# Minibinder variants against cytochrome c oxidase subunit 6

Target, mitochondrial cytochrome c oxidase subunit 6 from Neurospora crassa: SEHHEETFEEFTARYEKEFDAVQDVFELQRNLNNAFAYDLVPSPSVLAAALKAARRVNDFPTAVRVFEGIKAKVENKGQYEQYLAELKPLREELGITLKEDLYPEEAN

Starting minibinder, 82 residues: MREWASERDIQLLKFQDKLKESLKKIVGPDNVSDADMFFLHDVTSYLYYSTFPDGDVDEDVLLKIFRFVLFVAVGRIRRRLQ

This is the structural model for those sequences.
Amino acid sequence: SEHHEETFEEFTARYEKEFDAVQDVFELQRNLNNAFAYDLVPSPSVLAAALKAARRVNDFPTAVRVFEGIKAKVENKGQYEQYLAELKPLREELGITLKEDLYPEEAN
Amino acid sequence: MREWASERDIQLLKFQDKLKESLKKIVGPDNVSDADMFFLHDVTSYLYYSTFPDGDVDEDVLLKIFRFVLFVAVGRIRRRLQ
């Protein structure tokens, strides 16, 4: 409706639920497209749910792109490093390699 | 079914990077939103795996996919900017 406004907490709860329900690549991609269309940085809990969904549906390129998406949305490198530190145990558990570590010569 | 972090996964990531760079050159990097990036990733991932199910990439077909997706993405952005 024209007067509806979703809070950050409502956004977080909605997308955690949406990503937890993902069962195929199409659902994963749709939810990421929608979530990243907002002018906000998704919480680490939403991003964690998205990464788990990517592993569940066996979509490694998308898992890498979640980190690329975070990098593009944060205000600065320090904020990005904080997100990386919080998500690191999960990333390592899921076997997700950051793009800069996959093909460093492309980063030059 | 596909191996996690396979060579095919990495080749798709490289293809997507080249497409994004071309898009940014054409429309200007400030005109490519985060949503545009995920749209490109979505469409290219679908087309890549469905067109090359065994991983045998036909470069002529891949170039056609590149040009088609680029054309669509440029058109979407230009219409939004008008």

The site is largely helical. The binder's N-terminal loop lies against the target loop around N58, helix 1 runs past target P61, R65 and Y103, and helix 2 meets target Q29, N33 and F36. All structures and binding effects here are computed, and none is an experimental measurement.

Each mutant is built on and compared with the reference, the best design up to that point. Edits always name binder residues.

## W4Y

W4, in the N-terminal loop, rests against target A54, R55, N58, D59, F60, A63 and I96 and hydrogen bonds to the target backbone at L94 and G95. Tyrosine is predicted to weaken binding greatly, and the starting design remains the reference. The mutant cannot be placed reliably, so its contacts are unknown. A smaller ring probably cannot both fill the pocket and reach the backbone as the indole does.

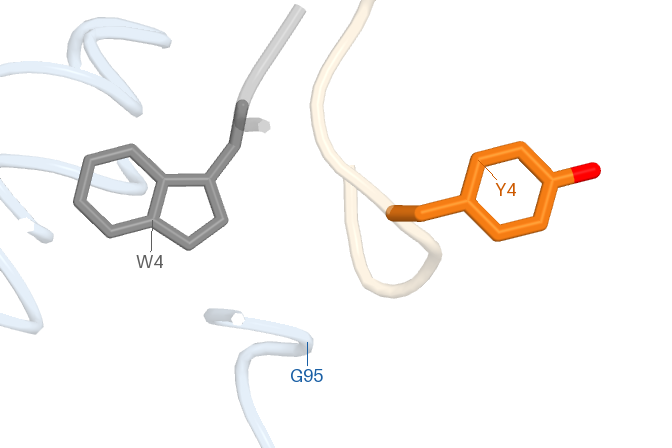
W4Y near target G95, with the old binder overlaid on the new pose, the old side chain gray, the new one orange and the target blue. Each close-up shows one of several predicted models, with close polar atoms joined by dashes; the text counts only contacts that most of the models share.

## L13M and H41Q

L13 in helix 1 touches target P61, V64, R65 and Y103, while H41 in helix 2 lies against target R65 and hydrogen bonds to it. The mutant is a poorer predicted binder and is set aside. Q41 keeps the histidine's contacts, whereas M13 shifts its packing from target R65 and Y103 toward F60 and L102. Branched leucine may fit better, though the edits are not separated.

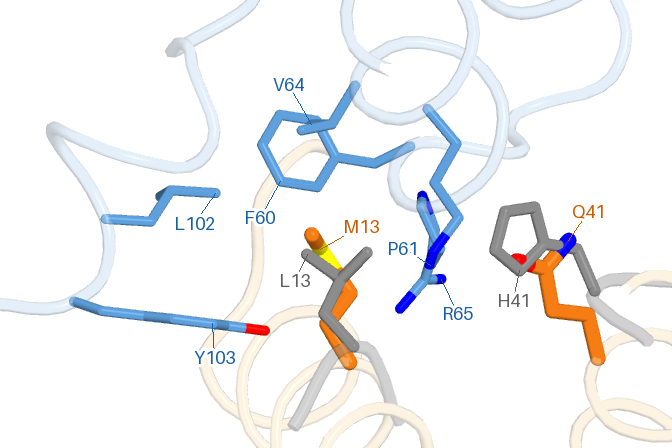
L13M and H41Q with target F60, P61, V64, R65, L102 and Y103.

## D34V, F38M and D42S

In helix 2, D34 forms a salt bridge with target K73, F38 contacts target L32, N33, F36 and G69, and D42 meets target Q29. Predicted binding is improved, and this mutant becomes the reference. V34 only grazes target A72, M38 retains target L32, N33 and F36, and S42 hydrogen bonds to target Q29 and N33. Serine may suit these amides better than a carboxylate that is costly to bury, but the gain belongs to the edits jointly.

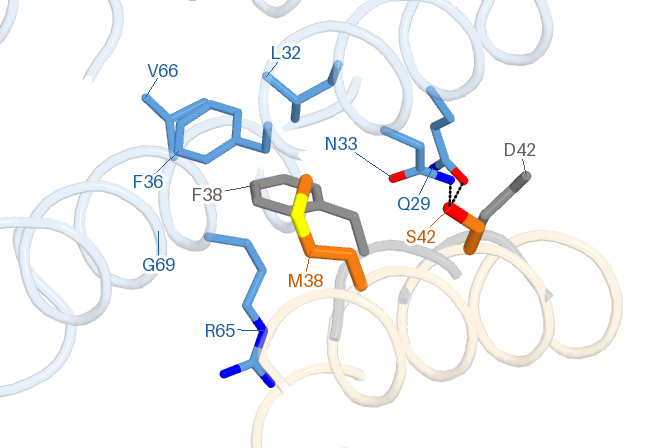
F38M and D42S with target residues including Q29, L32, N33 and F36.

## A5S, S45H and E59D

Loop residue A5 touches target F60, S45 in helix 2 just reaches target Q29 and D59, and E59 in helix 3 has no lasting target contact. Predicted binding is essentially unchanged, so the reference stands. S5 still meets target F60, and H45 lies against target Q29 and D59, hydrogen bonding to the latter. The binder's new D59 stays out of the interface. The added bond may only repay the water it displaces.

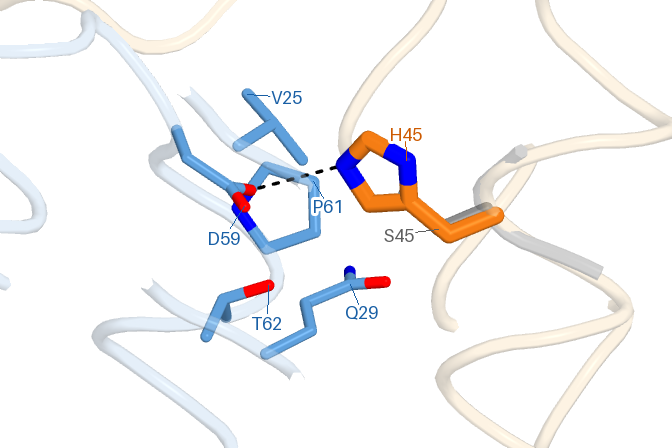
S45H with target V25, Q29, D59, P61 and T62.

## D17M, V34L and H41E

D17 in helix 1 forms salt bridges with target R65 and K99 and a hydrogen bond with target Y103. V34 skims target A72, and H41 bonds to target R65. Together the edits sharply reduce predicted binding and are dropped. M17 touches only target E106, L34 meets target A72 and K73, and E41 pairs with target R65. Losing the aspartate's polar network is a likely cause, although no edit is isolated.

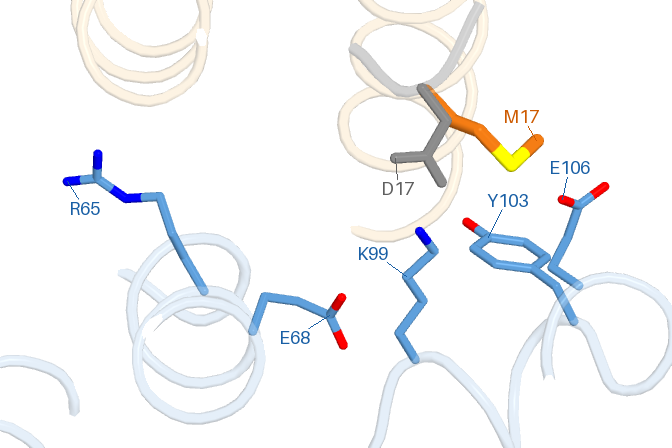
D17M with target R65, E68, K99, Y103 and E106.

## R2Y, M38Y and H41Q

Loop residue R2 hydrogen bonds to target N58, M38 sits on target L32, N33 and F36, and H41 bonds to target R65. This is about as good a predicted binder as the reference, which stays. Y2 keeps a backbone bond to target N58, and Y38 extends to target R65 and G69. Q41 touches target R65 without a hydrogen bond, and S42 loses its bond to target N33, so gains and losses may cancel.

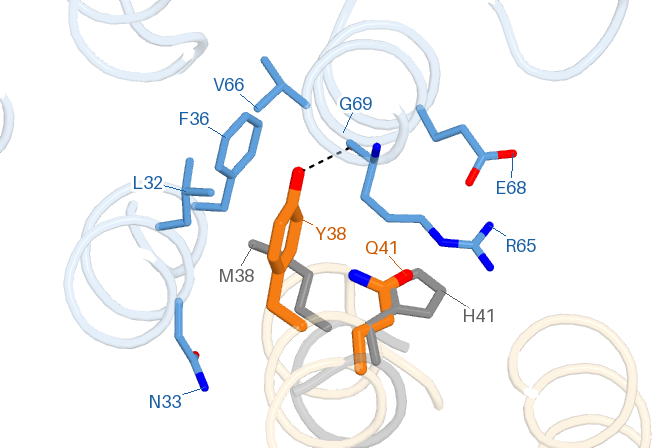
M38Y and H41Q with target residues including L32, N33, F36, R65 and G69.

## A5M and H41D

A5 contacts target F60, and H41 leans on and bonds to target R65. Predicted binding hardly moves, and neither edit is kept. M5 also reaches target L102, and D41 forms a salt bridge with target R65. The cost of desolvating the acid may offset that attraction.

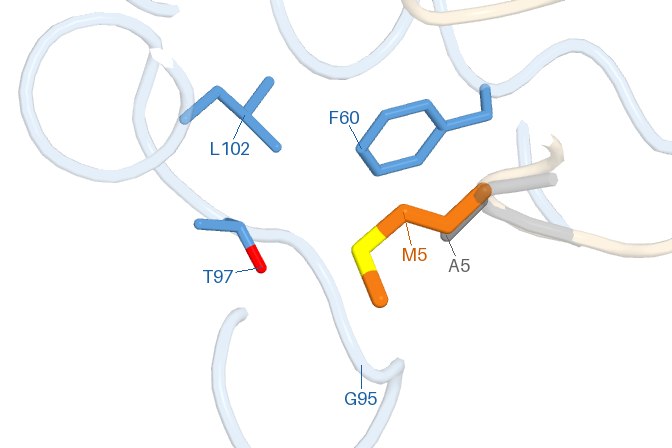
A5M with target F60, G95, T97 and L102.

## H41Y

Here H41, with its packing and hydrogen bond to target R65, changes alone. Tyrosine leaves predicted binding about the same and is not adopted. Y41 lies across target R65 and E68 and hydrogen bonds to E68. Meanwhile M38 loses touch with target F36 and S42 loses its bond to target N33, which may balance the gain.

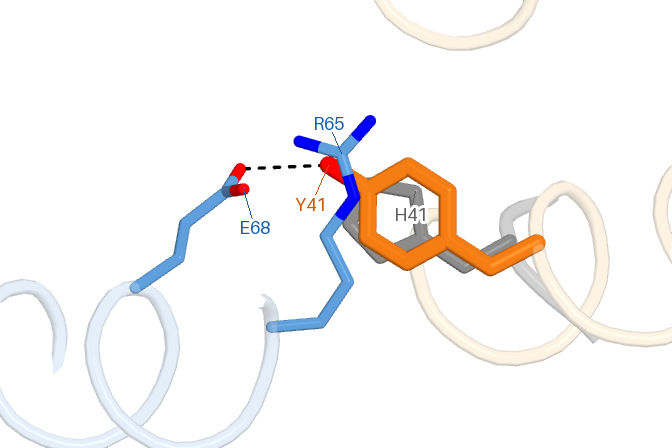
H41Y with target R65 and E68.

## W4F, K14I and D17Y

W4 fills the pocket around target F60, K14 in helix 1 touches target Y103, and D17 bridges target R65 and K99. The mutant is a far poorer predicted binder and is discarded. Its position on the target is too uncertain to assign contacts. Earlier mutants cast suspicion on the loss of both W4 and D17, while the effect of K14I is unknown.

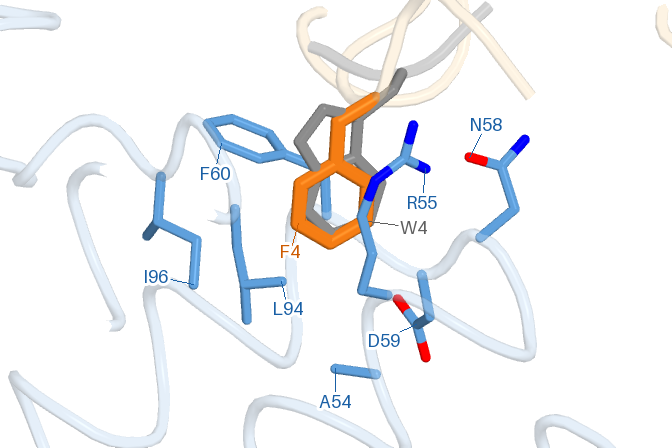
W4F with target A54, R55, N58, D59, F60, L94 and I96.

## H41F

H41 again changes alone, starting from its hydrogen-bonded contact with target R65. Phenylalanine is predicted to strengthen binding and joins the reference. F41 lies against target R65 and E68, while V34 gains target F36 and K73 and A35 gains target A37. The ring plausibly covers the aliphatic stems of the charged side chains. Tyrosine reaches them too, but accommodating its hydroxyl may seat helix 2 less well.

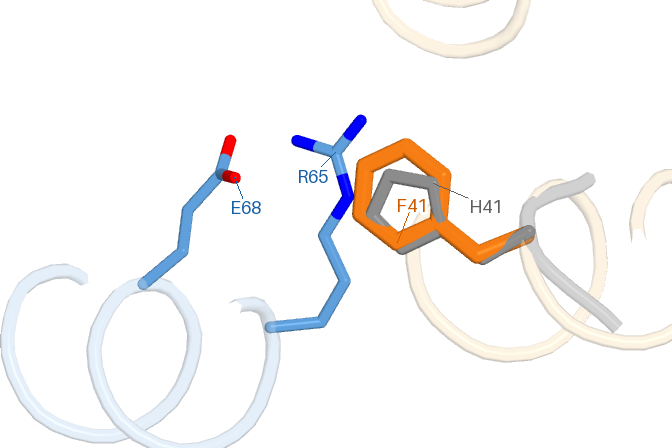
H41F with target R65 and E68.

## M37Q, M38E and S42L

In helix 2, M37 brushes target E68 and A72, M38 contacts target N33, F36 and R65, and S42 touches target Q29 and bonds to target N33. Predicted binding is greatly reduced, and the reference is retained. Q37 makes no stable contact, E38 keeps only target N33, and L42 meets target F26 and Q29. D17 also loses its salt bridge to target R65. A charge beside a hydrophobic patch and the loss of serine's hydrogen bond could both contribute.

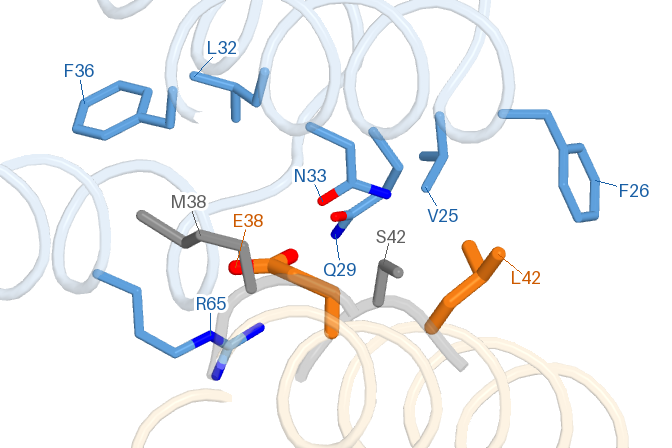
M38E and S42L with target residues including F26, Q29, N33, F36 and R65.

## F39H and S45E

Both helix 2 residues make only glancing contact, F39 with target N33 and S45 with target Q29 and D59. The mutant is a slightly better predicted binder and becomes the reference. H39 remains peripheral, while E45 hydrogen bonds to target Q29 and T62. These bonds may supply the gain, tempered by repulsion from target D59, though neither edit is tested alone.

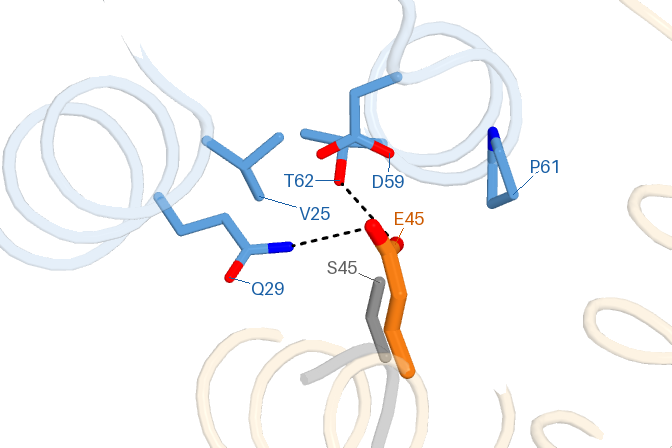
S45E with target V25, Q29, D59, P61 and T62.

## M38Q

M38 now rests on target L32, F36 and R65. With glutamine, predicted binding is effectively unchanged, so methionine stays. Q38 contacts target L32, N33 and F36 and hydrogen bonds to target Q29 and N33, but K20 and F41 lose their contacts with target E68. A neutral polar side chain seems to fit, trading one set of interactions for another.

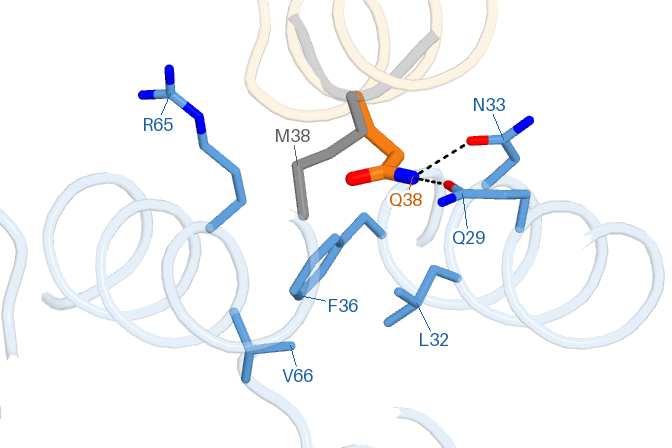
M38Q with target Q29, L32, N33, F36, R65 and V66.

## A5F and K20E

A5 touches target F60. K20 in helix 1 pairs with target E68 but lies near the positive target R65 and K99. The edits make little difference to predicted binding and are not carried forward. F5 adds target L102, while E20 scarcely reaches target R65. D9 loses target F60 and I10 loses target L102, so the ring may simply take over its neighbors' packing.

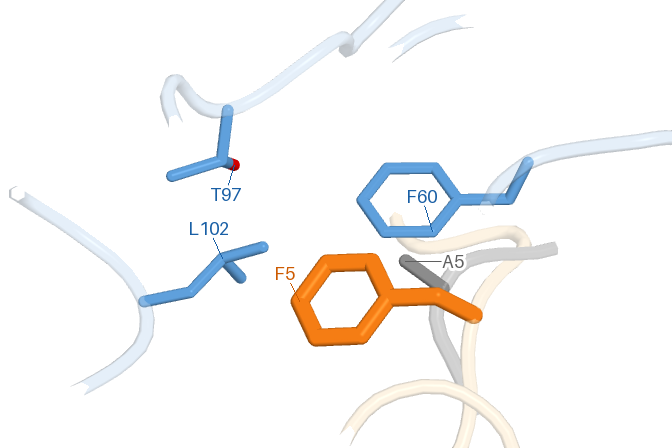
A5F with target F60, T97 and L102.

## M1Q, K20L and M38W

M1, at the start of the loop, grazes target N58, K20 pairs with target E68, and M38 sits on target L32, F36 and R65. Predicted binding stays level, leaving the reference in place. Q1 hydrogen bonds to target N58, L20 has no persistent contact, and W38 additionally covers target N33, T62 and V66. The wider coverage may be offset by the lost salt bridge and by V34 and A35 parting from target A72 and A37.

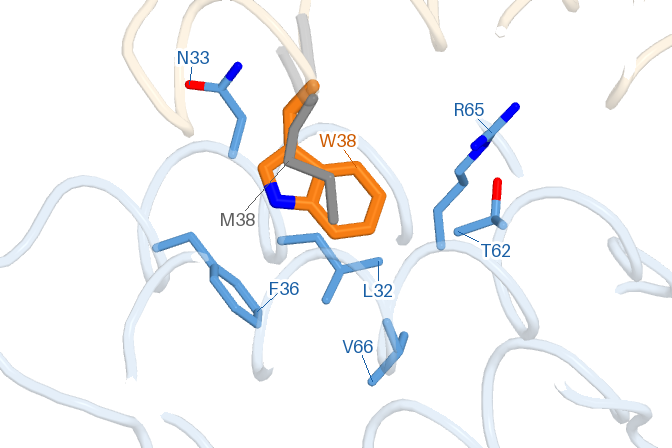
M38W with target L32, N33, F36, T62, R65 and V66.

## R2S and Y46L

R2 bonds through its backbone to target N58, and Y46 in helix 2 has no consistent target contact. The pair is predicted to weaken binding and is not kept. S2 moves to target F60, G95 and T97, and L46 meets target F26, while V34 and A35 lose target F36 and A37. A shifted loop or helix may be responsible, but the contacts do not settle the cause.

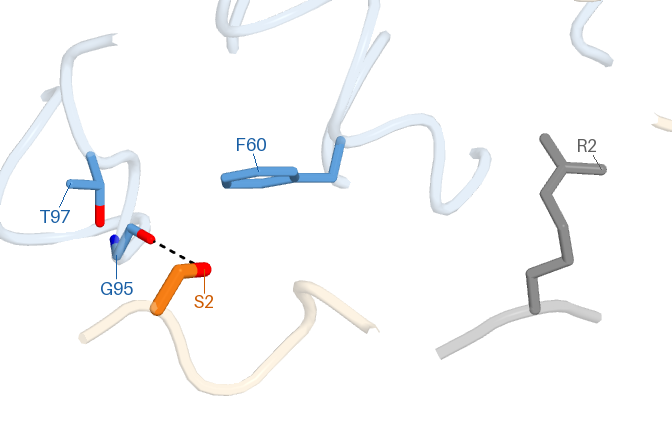
R2S with target F60, G95 and T97, the old binder overlaid on the new pose.

## The best design and what the predictions favor

The best design carries D34V, F38M, F39H, H41F, D42S and S45E: MREWASERDIQLLKFQDKLKESLKKIVGPDNVSVADMMHLFSVTEYLYYSTFPDGDVDEDVLLKIFRFVLFVAVGRIRRRLQ

It is a far better predicted binder than the start, and its interface is modelled with confidence. All the retained edits lie in helix 2.

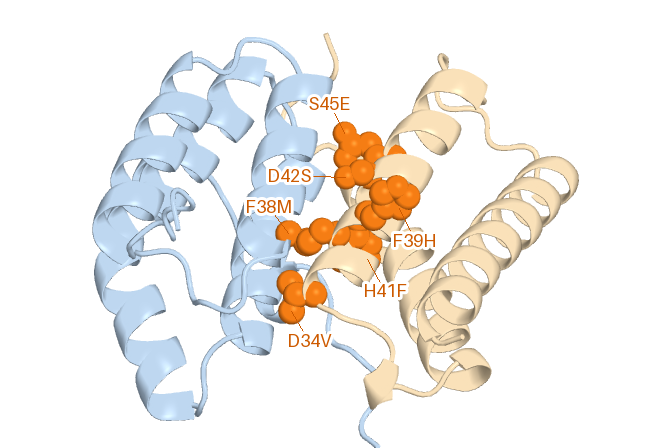
The final complex, with the target pale blue, the binder pale orange and side chains that differ from the start as orange spheres.

The predictions favor tryptophan at binder position 4, filling the pocket by target F60 and bonding to the target backbone. In helix 1 they favor leucine at 13, against target P61 and V64, and aspartate at 17, between target R65 and K99, although the evidence for both comes from combined edits.

In helix 2, phenylalanine at 41, across target R65 and E68, is the only isolated improvement. Combined edits support valine at 34, a small hydrogen-bonding residue at 42 and, more weakly, glutamate at 45. Position 38 accepts varied uncharged side chains that reach target L32 and F36, and positions 5 and 20 appear tolerant.

The predictions argue against a smaller ring at 4 and, less directly, against removing the acid at 17 or combining an acid at 38 with a bulky hydrophobic residue at 42. Added contacts often bring no predicted gain when neighboring residues lose theirs.